# Side-chain recognition between a minibinder and a beta-trefoil lectin domain

The target, a ricin-type beta-trefoil lectin domain-containing protein from Streptomyces sp. 1331.2: MCVDDVNAGTADGNPILLVGCNESDAQQLSLGSDGTVRVKGGCIAPVDARTAAGTPLEYRTCYGTSEQRWIPLANNALYHPASGRCFSLPPGGQAAGGTRLQLSDCKDEAYQQWSMPMLRTAALPAPPRS

The starting binder, 86 residues long: QKRFHLKLGPTEMSEEERRKYRRLWQRFQEVRELLREGKISKEEAKKEFEEIFEEMEELYYEYYSEPFAEMFRNLFKELIEELLRR

Structure prediction before any mutation:
Amino acid sequence: MCVDDVNAGTADGNPILLVGCNESDAQQLSLGSDGTVRVKGGCIAPVDARTAAGTPLEYRTCYGTSEQRWIPLANNALYHPASGRCFSLPPGGQAAGGTRLQLSDCKDEAYQQWSMPMLRTAALPAPPRS
Amino acid sequence: QKRFHLKLGPTEMSEEERRKYRRLWQRFQEVRELLREGKISKEEAKKEFEEIFEEMEELYYEYYSEPFAEMFRNLFKELIEELLRR
């Protein structure tokens, strides 16, 4: 299941969903050094820059504003500093295709953990401690 | 610019590493709340935030390439500066 910009749309407000992984441009994301999560030249952000849990995520023209900034955490969360919340499915673990993504409180749970395999290295043996 | 799928997928951290992460995250939230309430000085909060993120950075280096870990470090430094500005 992959993050998807519905119909690869570029209109502000276009929904961001979880759907089956495919090869379309709707699922070709990048992570900017400025903390933006980008798709089709735009940024993923909560609707109207709202901060409440349950706020849906949308495609928006990149403006360099704080609500468009995300921080990847070591547990695969995407933390949203402007709200103090995370990039998430709704709580309750429903990963059905077509589910709208939202802000939710950060809980270190699988429904808000996002793998980016192309950025990962193979695990190495732990170095000696001392 | 590198493109990828953002795929729903659980962390590969061990249970011990997840407990360390959860303690660090809880500490981060506590320091943020103390700072918001004016119960800790900005200098004390800065020191706590830097210690927390230094330990979180250790978790990154086990699983991510050096350039990616450096990007995360810079994002965390910017977050700390913003929190102290409030």

The site combines target strands and loops. The binder's extended N-terminal segment makes backbone hydrogen bonds with target M1, V3, L29, Q113 and S115, while its three helices cover a surface that includes target L31, I71 to N75, Y79 and D108. All structures and binding outcomes described here come from computation, not measurement. Each trial is compared with the parent, the best design up to that point.

Trial 1. With R18M and R22L, predicted binding weakens sharply. In the parent, both helix 1 arginines form salt bridges with target D108, and R18 also hydrogen-bonds to its backbone. Uncharged side chains cannot supply that pairing, a likely cause of the loss. The variant's position on the target is uncertain, however, and neither replacement is tested alone.

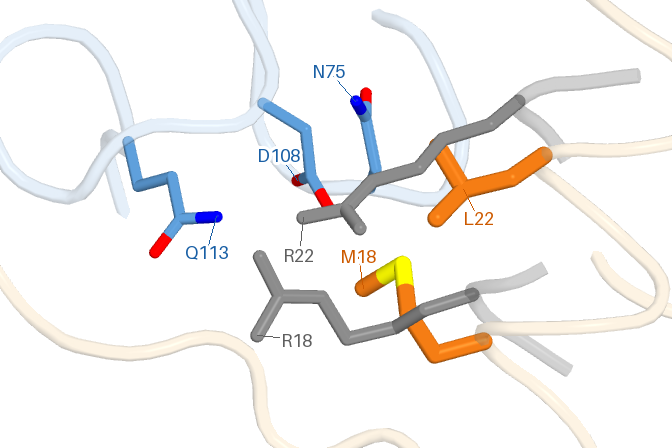
R18M and R22L near target N75, D108 and Q113, with old side chains gray, new ones orange and target residues blue. Dashes in these pictures mark polar contacts in a single prediction; a bond that most other predictions lack is treated as absent in the text.

Trial 2. The variant carrying Y64F and L75Q is predicted to bind much worse. Binder loop residue 64 loses its hydroxyl and its hydrogen bond to target N76. In helix 3, L75 rests against target D34, G35 and I71, whereas the polar glutamine keeps only I71. Either change could be responsible.

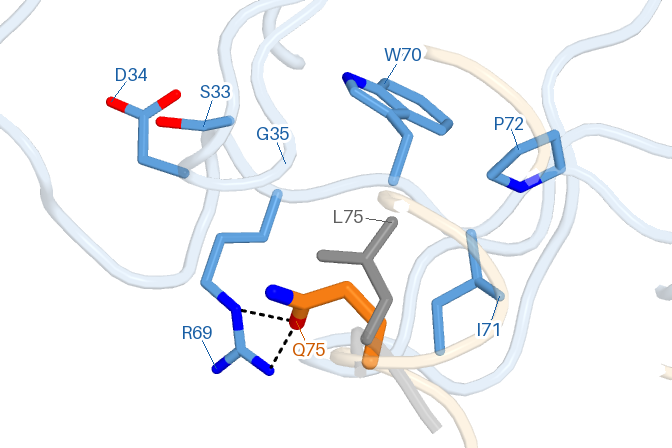
L75Q beside target D34, G35 and I71.

Trial 3. Predicted binding with K2R and L8Y resembles that of the parent. Binder residue 2 only grazes the target as either lysine or arginine. Tyrosine at position 8 keeps the backbone bond to target M1 and the packing against L89, Y111 and W114, exchanging L18 for A95 and A110. This hydrophobic patch seems to have room for a ring.

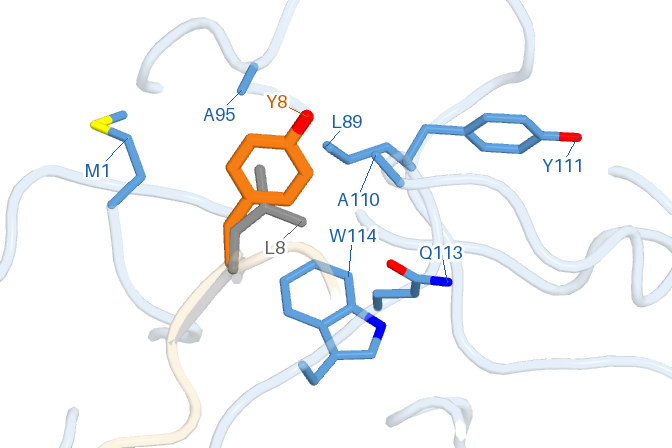
L8Y among target L89, A95, A110, Y111 and W114.

Trial 4. If the binder acquires E82N, the complex is expected to be about as stable as before. Helix 3 gives up the salt bridge from E82 to target R69, and the asparagine finds no lasting partner. Binder E78, one turn away, pairs with R69 instead, which may compensate.

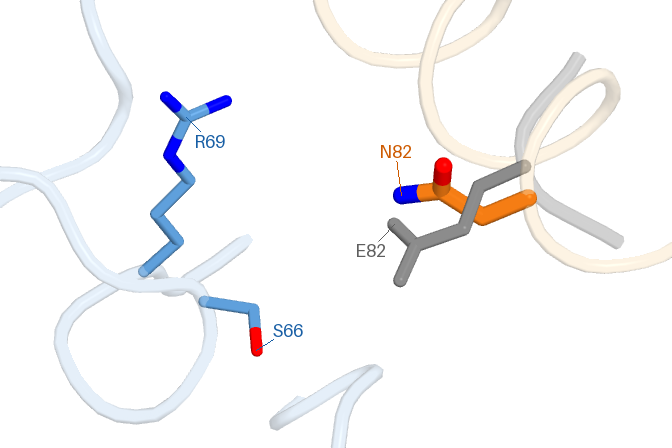
E82N near target S66 and R69.

Trial 5. With L6Y, modelled binding weakens. Binder L6 sits among target V3, L29, L78, F87, W114 and M116. Tyrosine retains the backbone bond to V3 and reaches V37, but loses F87 and W114. Its longer, polar-tipped side chain probably fits this hydrophobic pocket less well.

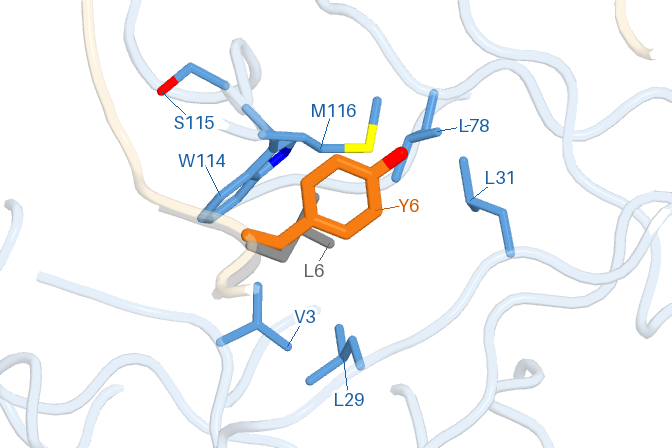
L6Y among target V3, L29, L78, W114 and M116.

Trial 6. The R3M and H5R variant is predicted to bind about as well as the parent. Methionine keeps the binder's contact with target Q28 and adds L29. Arginine at position 5 reproduces the histidine's packing on target C2 and Q27 and its hydrogen bond to the N22 backbone, so the interface changes little.

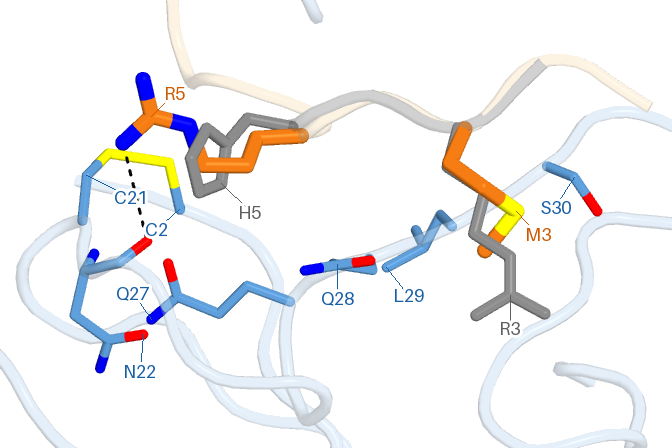
R3M and H5R near target C2, N22, Q27, Q28 and L29.

Trial 7. Predicted binding with R3L and L75P falls far behind that of the parent. Binder L3 gains packing and a backbone bond with target L119, but P75 retains only target G35. Proline lacks the amide hydrogen that a helix needs and may distort helix 3, although the paired replacements leave the cause open.

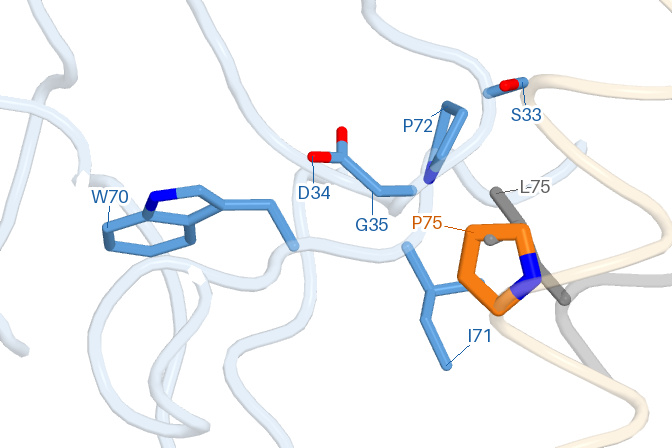
L75P beside target D34, G35 and I71.

Trial 8. If the binder acquires L75I alone, the complex is expected to be much less stable. Isoleucine touches target I71 but loses D34 and G35, and elsewhere binder Y21 loses its hydrogen bond to target N75. Since the two isomers are similarly hydrophobic, shape probably matters here. Glutamine and proline also preserve only part of leucine's contacts, consistent with that reading.

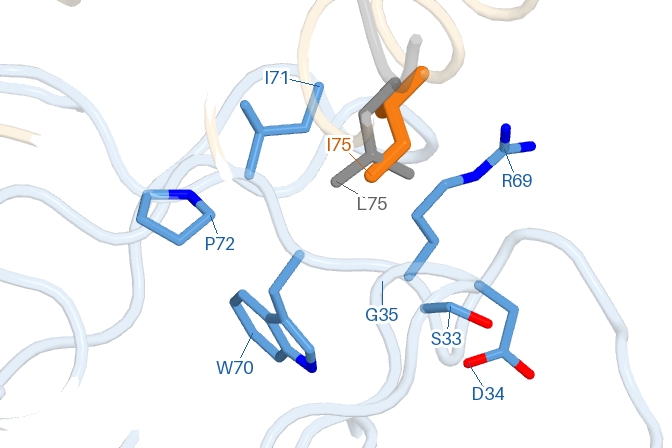
L75I beside target D34, G35 and I71.

Trial 9. With H5Q, predicted binding improves. Glutamine preserves the packing on target C2 and Q27 and the bond to the N22 backbone, and adds a hydrogen bond to Q27. Its flexible amide can both donate and accept, plausibly satisfying this polar edge better than histidine or arginine. H5Q is carried forward into the parent.

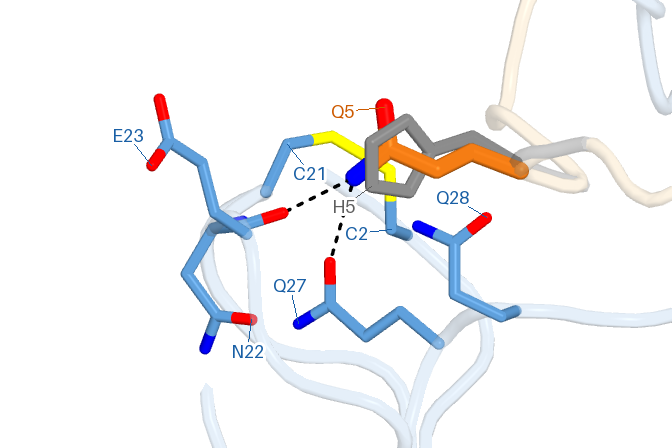
H5Q near target C2, N22 and Q27.

Trial 10. The M71V variant is predicted to bind much worse. In helix 3, M71 lies against target L31, while valine touches L31, S33 and P72. Its binder neighbour F72, however, loses target L31 and P72. The short, branched side chain may make the helix settle differently, at a cost to the surrounding packing.

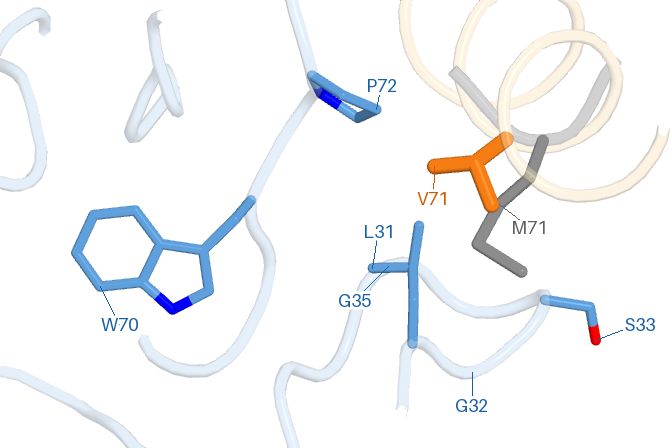
M71V near target L31, S33 and P72, with the old binder laid onto the new pose.

Trial 11. Predicted binding with E57W trails that of the parent. Helix 2 residue E57 only brushes target R129, and tryptophan makes no persistent contact. A weak charge attraction may be lost, but the contacts offer no clear explanation.

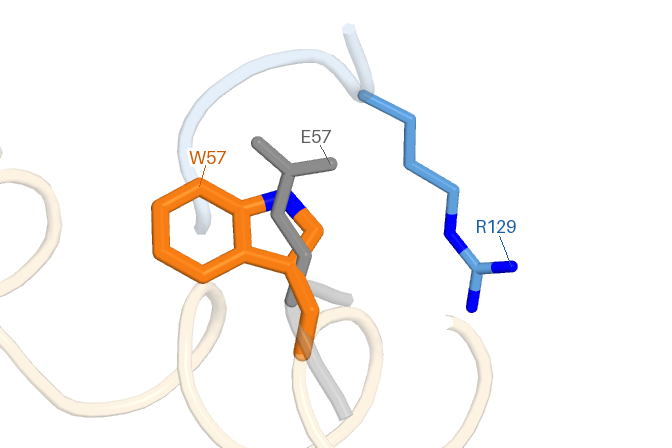
E57W near target R129.

Trial 12. If the binder acquires G9D, the stability of the complex is expected to change little. Aspartate keeps the backbone bond to target Q113 and adds packing and a hydrogen bond with S115, while binder Q5 loses its packing on target Q27. The cost of partly burying a charge may offset the new bond.

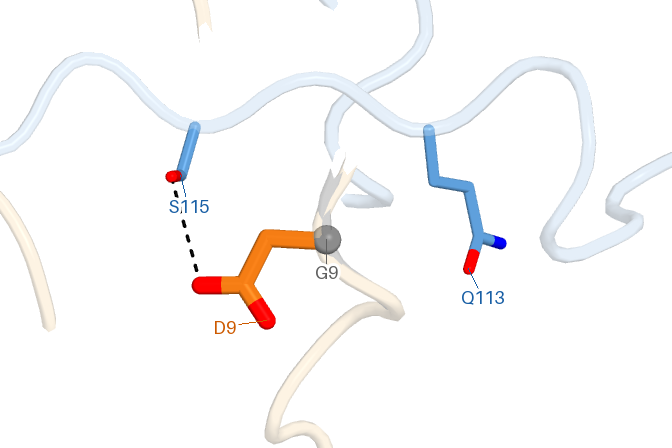
G9D beside target Q113 and S115.

Trial 13. With F68L and F72L, predicted binding improves. In this parent, F68 has no steady contact, whereas leucine packs against target M118 and L119. Binder position 72 keeps target P72 but gives up L31 and M116, and binder Y60 gains a hydrogen bond to the target A74 backbone. Smaller hydrophobic side chains may seat the helices better, though neither can be credited separately. Both join H5Q in the parent.

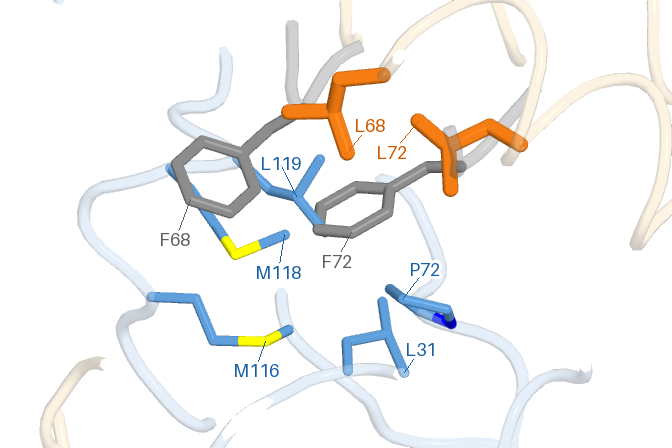
F68L and F72L near target L31, P72, M116, M118 and L119.

Trial 14. The E62K variant is predicted to bind much worse. Binder loop residue E62 lightly touches the target's C-terminal stretch, including R120, and lysine has no stable contact. Helix 1 also loses packing against target Y79, C106 and D108. Reversing the charge near R120 may be unfavorable, but such faint local contacts do not account for the size of the loss.

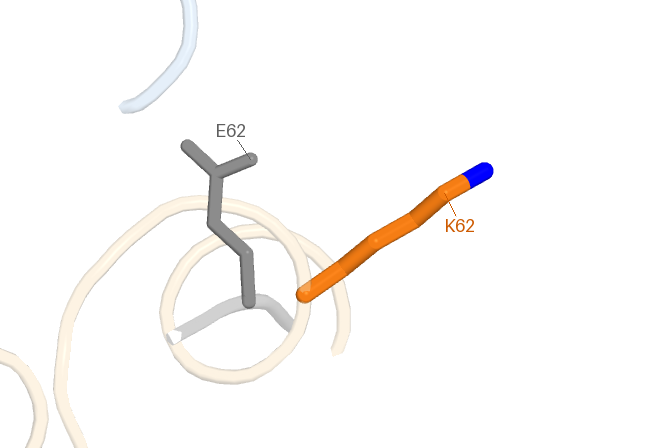
E62K, with the old binder laid onto the new pose and no target residue close enough to draw.

Trial 15. Predicted binding with F4L is close to that of the parent. Leucine holds the backbone bond to target L29 and the packing on L29 and M116, while releasing S30, L31 and P117. The retained contacts seem sufficient, and the parent keeps F4.

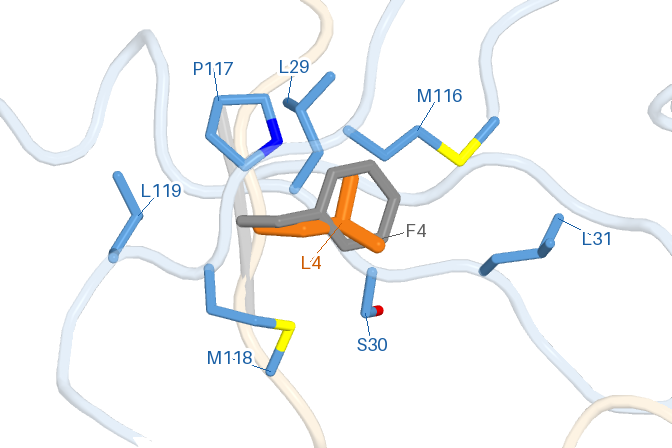
F4L near target L29, S30, L31, M116 and P117.

Trial 16. If the binder acquires Y64L, the complex is expected to remain about as stable. Y64 has no steady target contact in this parent. Leucine reaches target L119, but binder Y60 loses its bond to the target A74 backbone. The tyrosine hydroxyl appears dispensable in this setting.

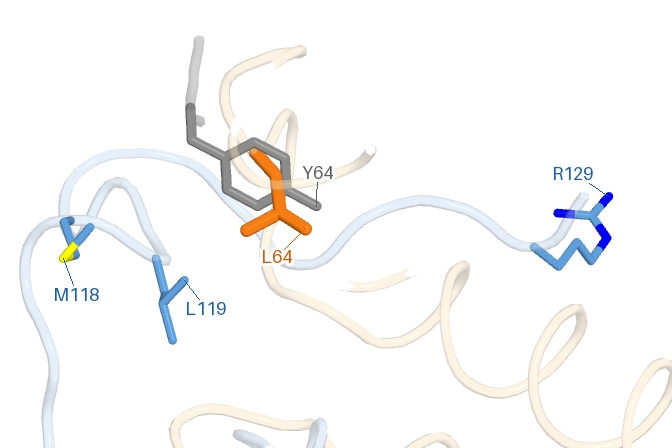
Y64L near target M118, L119 and R129.

Trial 17. With M71V, now alongside binder L68 and L72, predicted binding holds steady. Valine keeps target S33 and loses L31. The same replacement is costly in trial 10, where both neighbours are phenylalanines, which suggests that tolerance at position 71 depends on the surrounding helix 3 packing. The parent retains methionine.

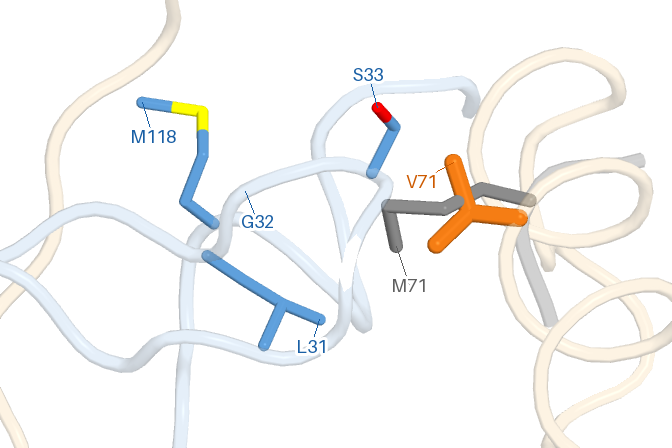
M71V near target L31, S33 and M118.

The best design carries H5Q, F68L and F72L. It is predicted to bind better than the starting binder, and its interface is modelled with confidence.

Its sequence: QKRFQLKLGPTEMSEEERRKYRRLWQRFQEVRELLREGKISKEEAKKEFEEIFEEMEELYYEYYSEPLAEMLRNLFKELIEELLRR

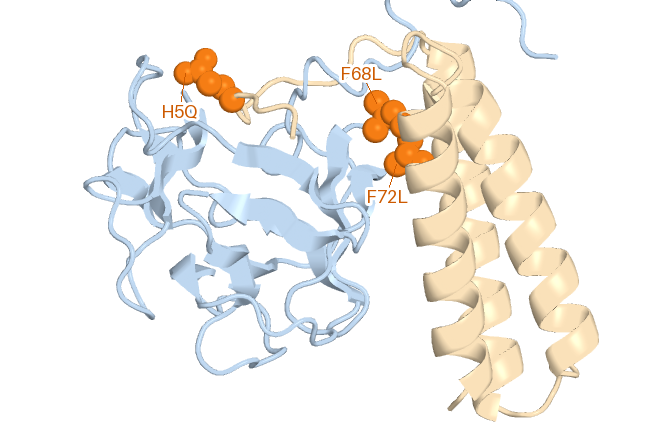
The whole final complex, with the target pale blue, the binder pale orange and side chains that differ from the start as orange spheres.

For this target, the predictions favor an extended binder segment anchored by backbone hydrogen bonds. Within it, position 6 prefers leucine to tyrosine in the pocket lined by target F87 and W114, and position 5 prefers glutamine beside target N22 and Q27. Position 4 accepts phenylalanine or leucine, and position 8 appears to accept leucine or tyrosine.

On the helices, the predictions favor keeping binder R18 and R22 opposite target D108, leucine at 75 against target G35 and I71, and the leucine pair at 68 and 72 against target M118, L119 and P72. Methionine is the safer choice at 71. Binder Y21, W25, Y60 and L79 also contact the target, but no trial tests them. The changes to avoid are stripping both arginines, substituting isoleucine at 75 (and probably glutamine or proline), and placing tryptophan at 57 or lysine at 62, where even lightly engaged glutamates matter to the predicted binding.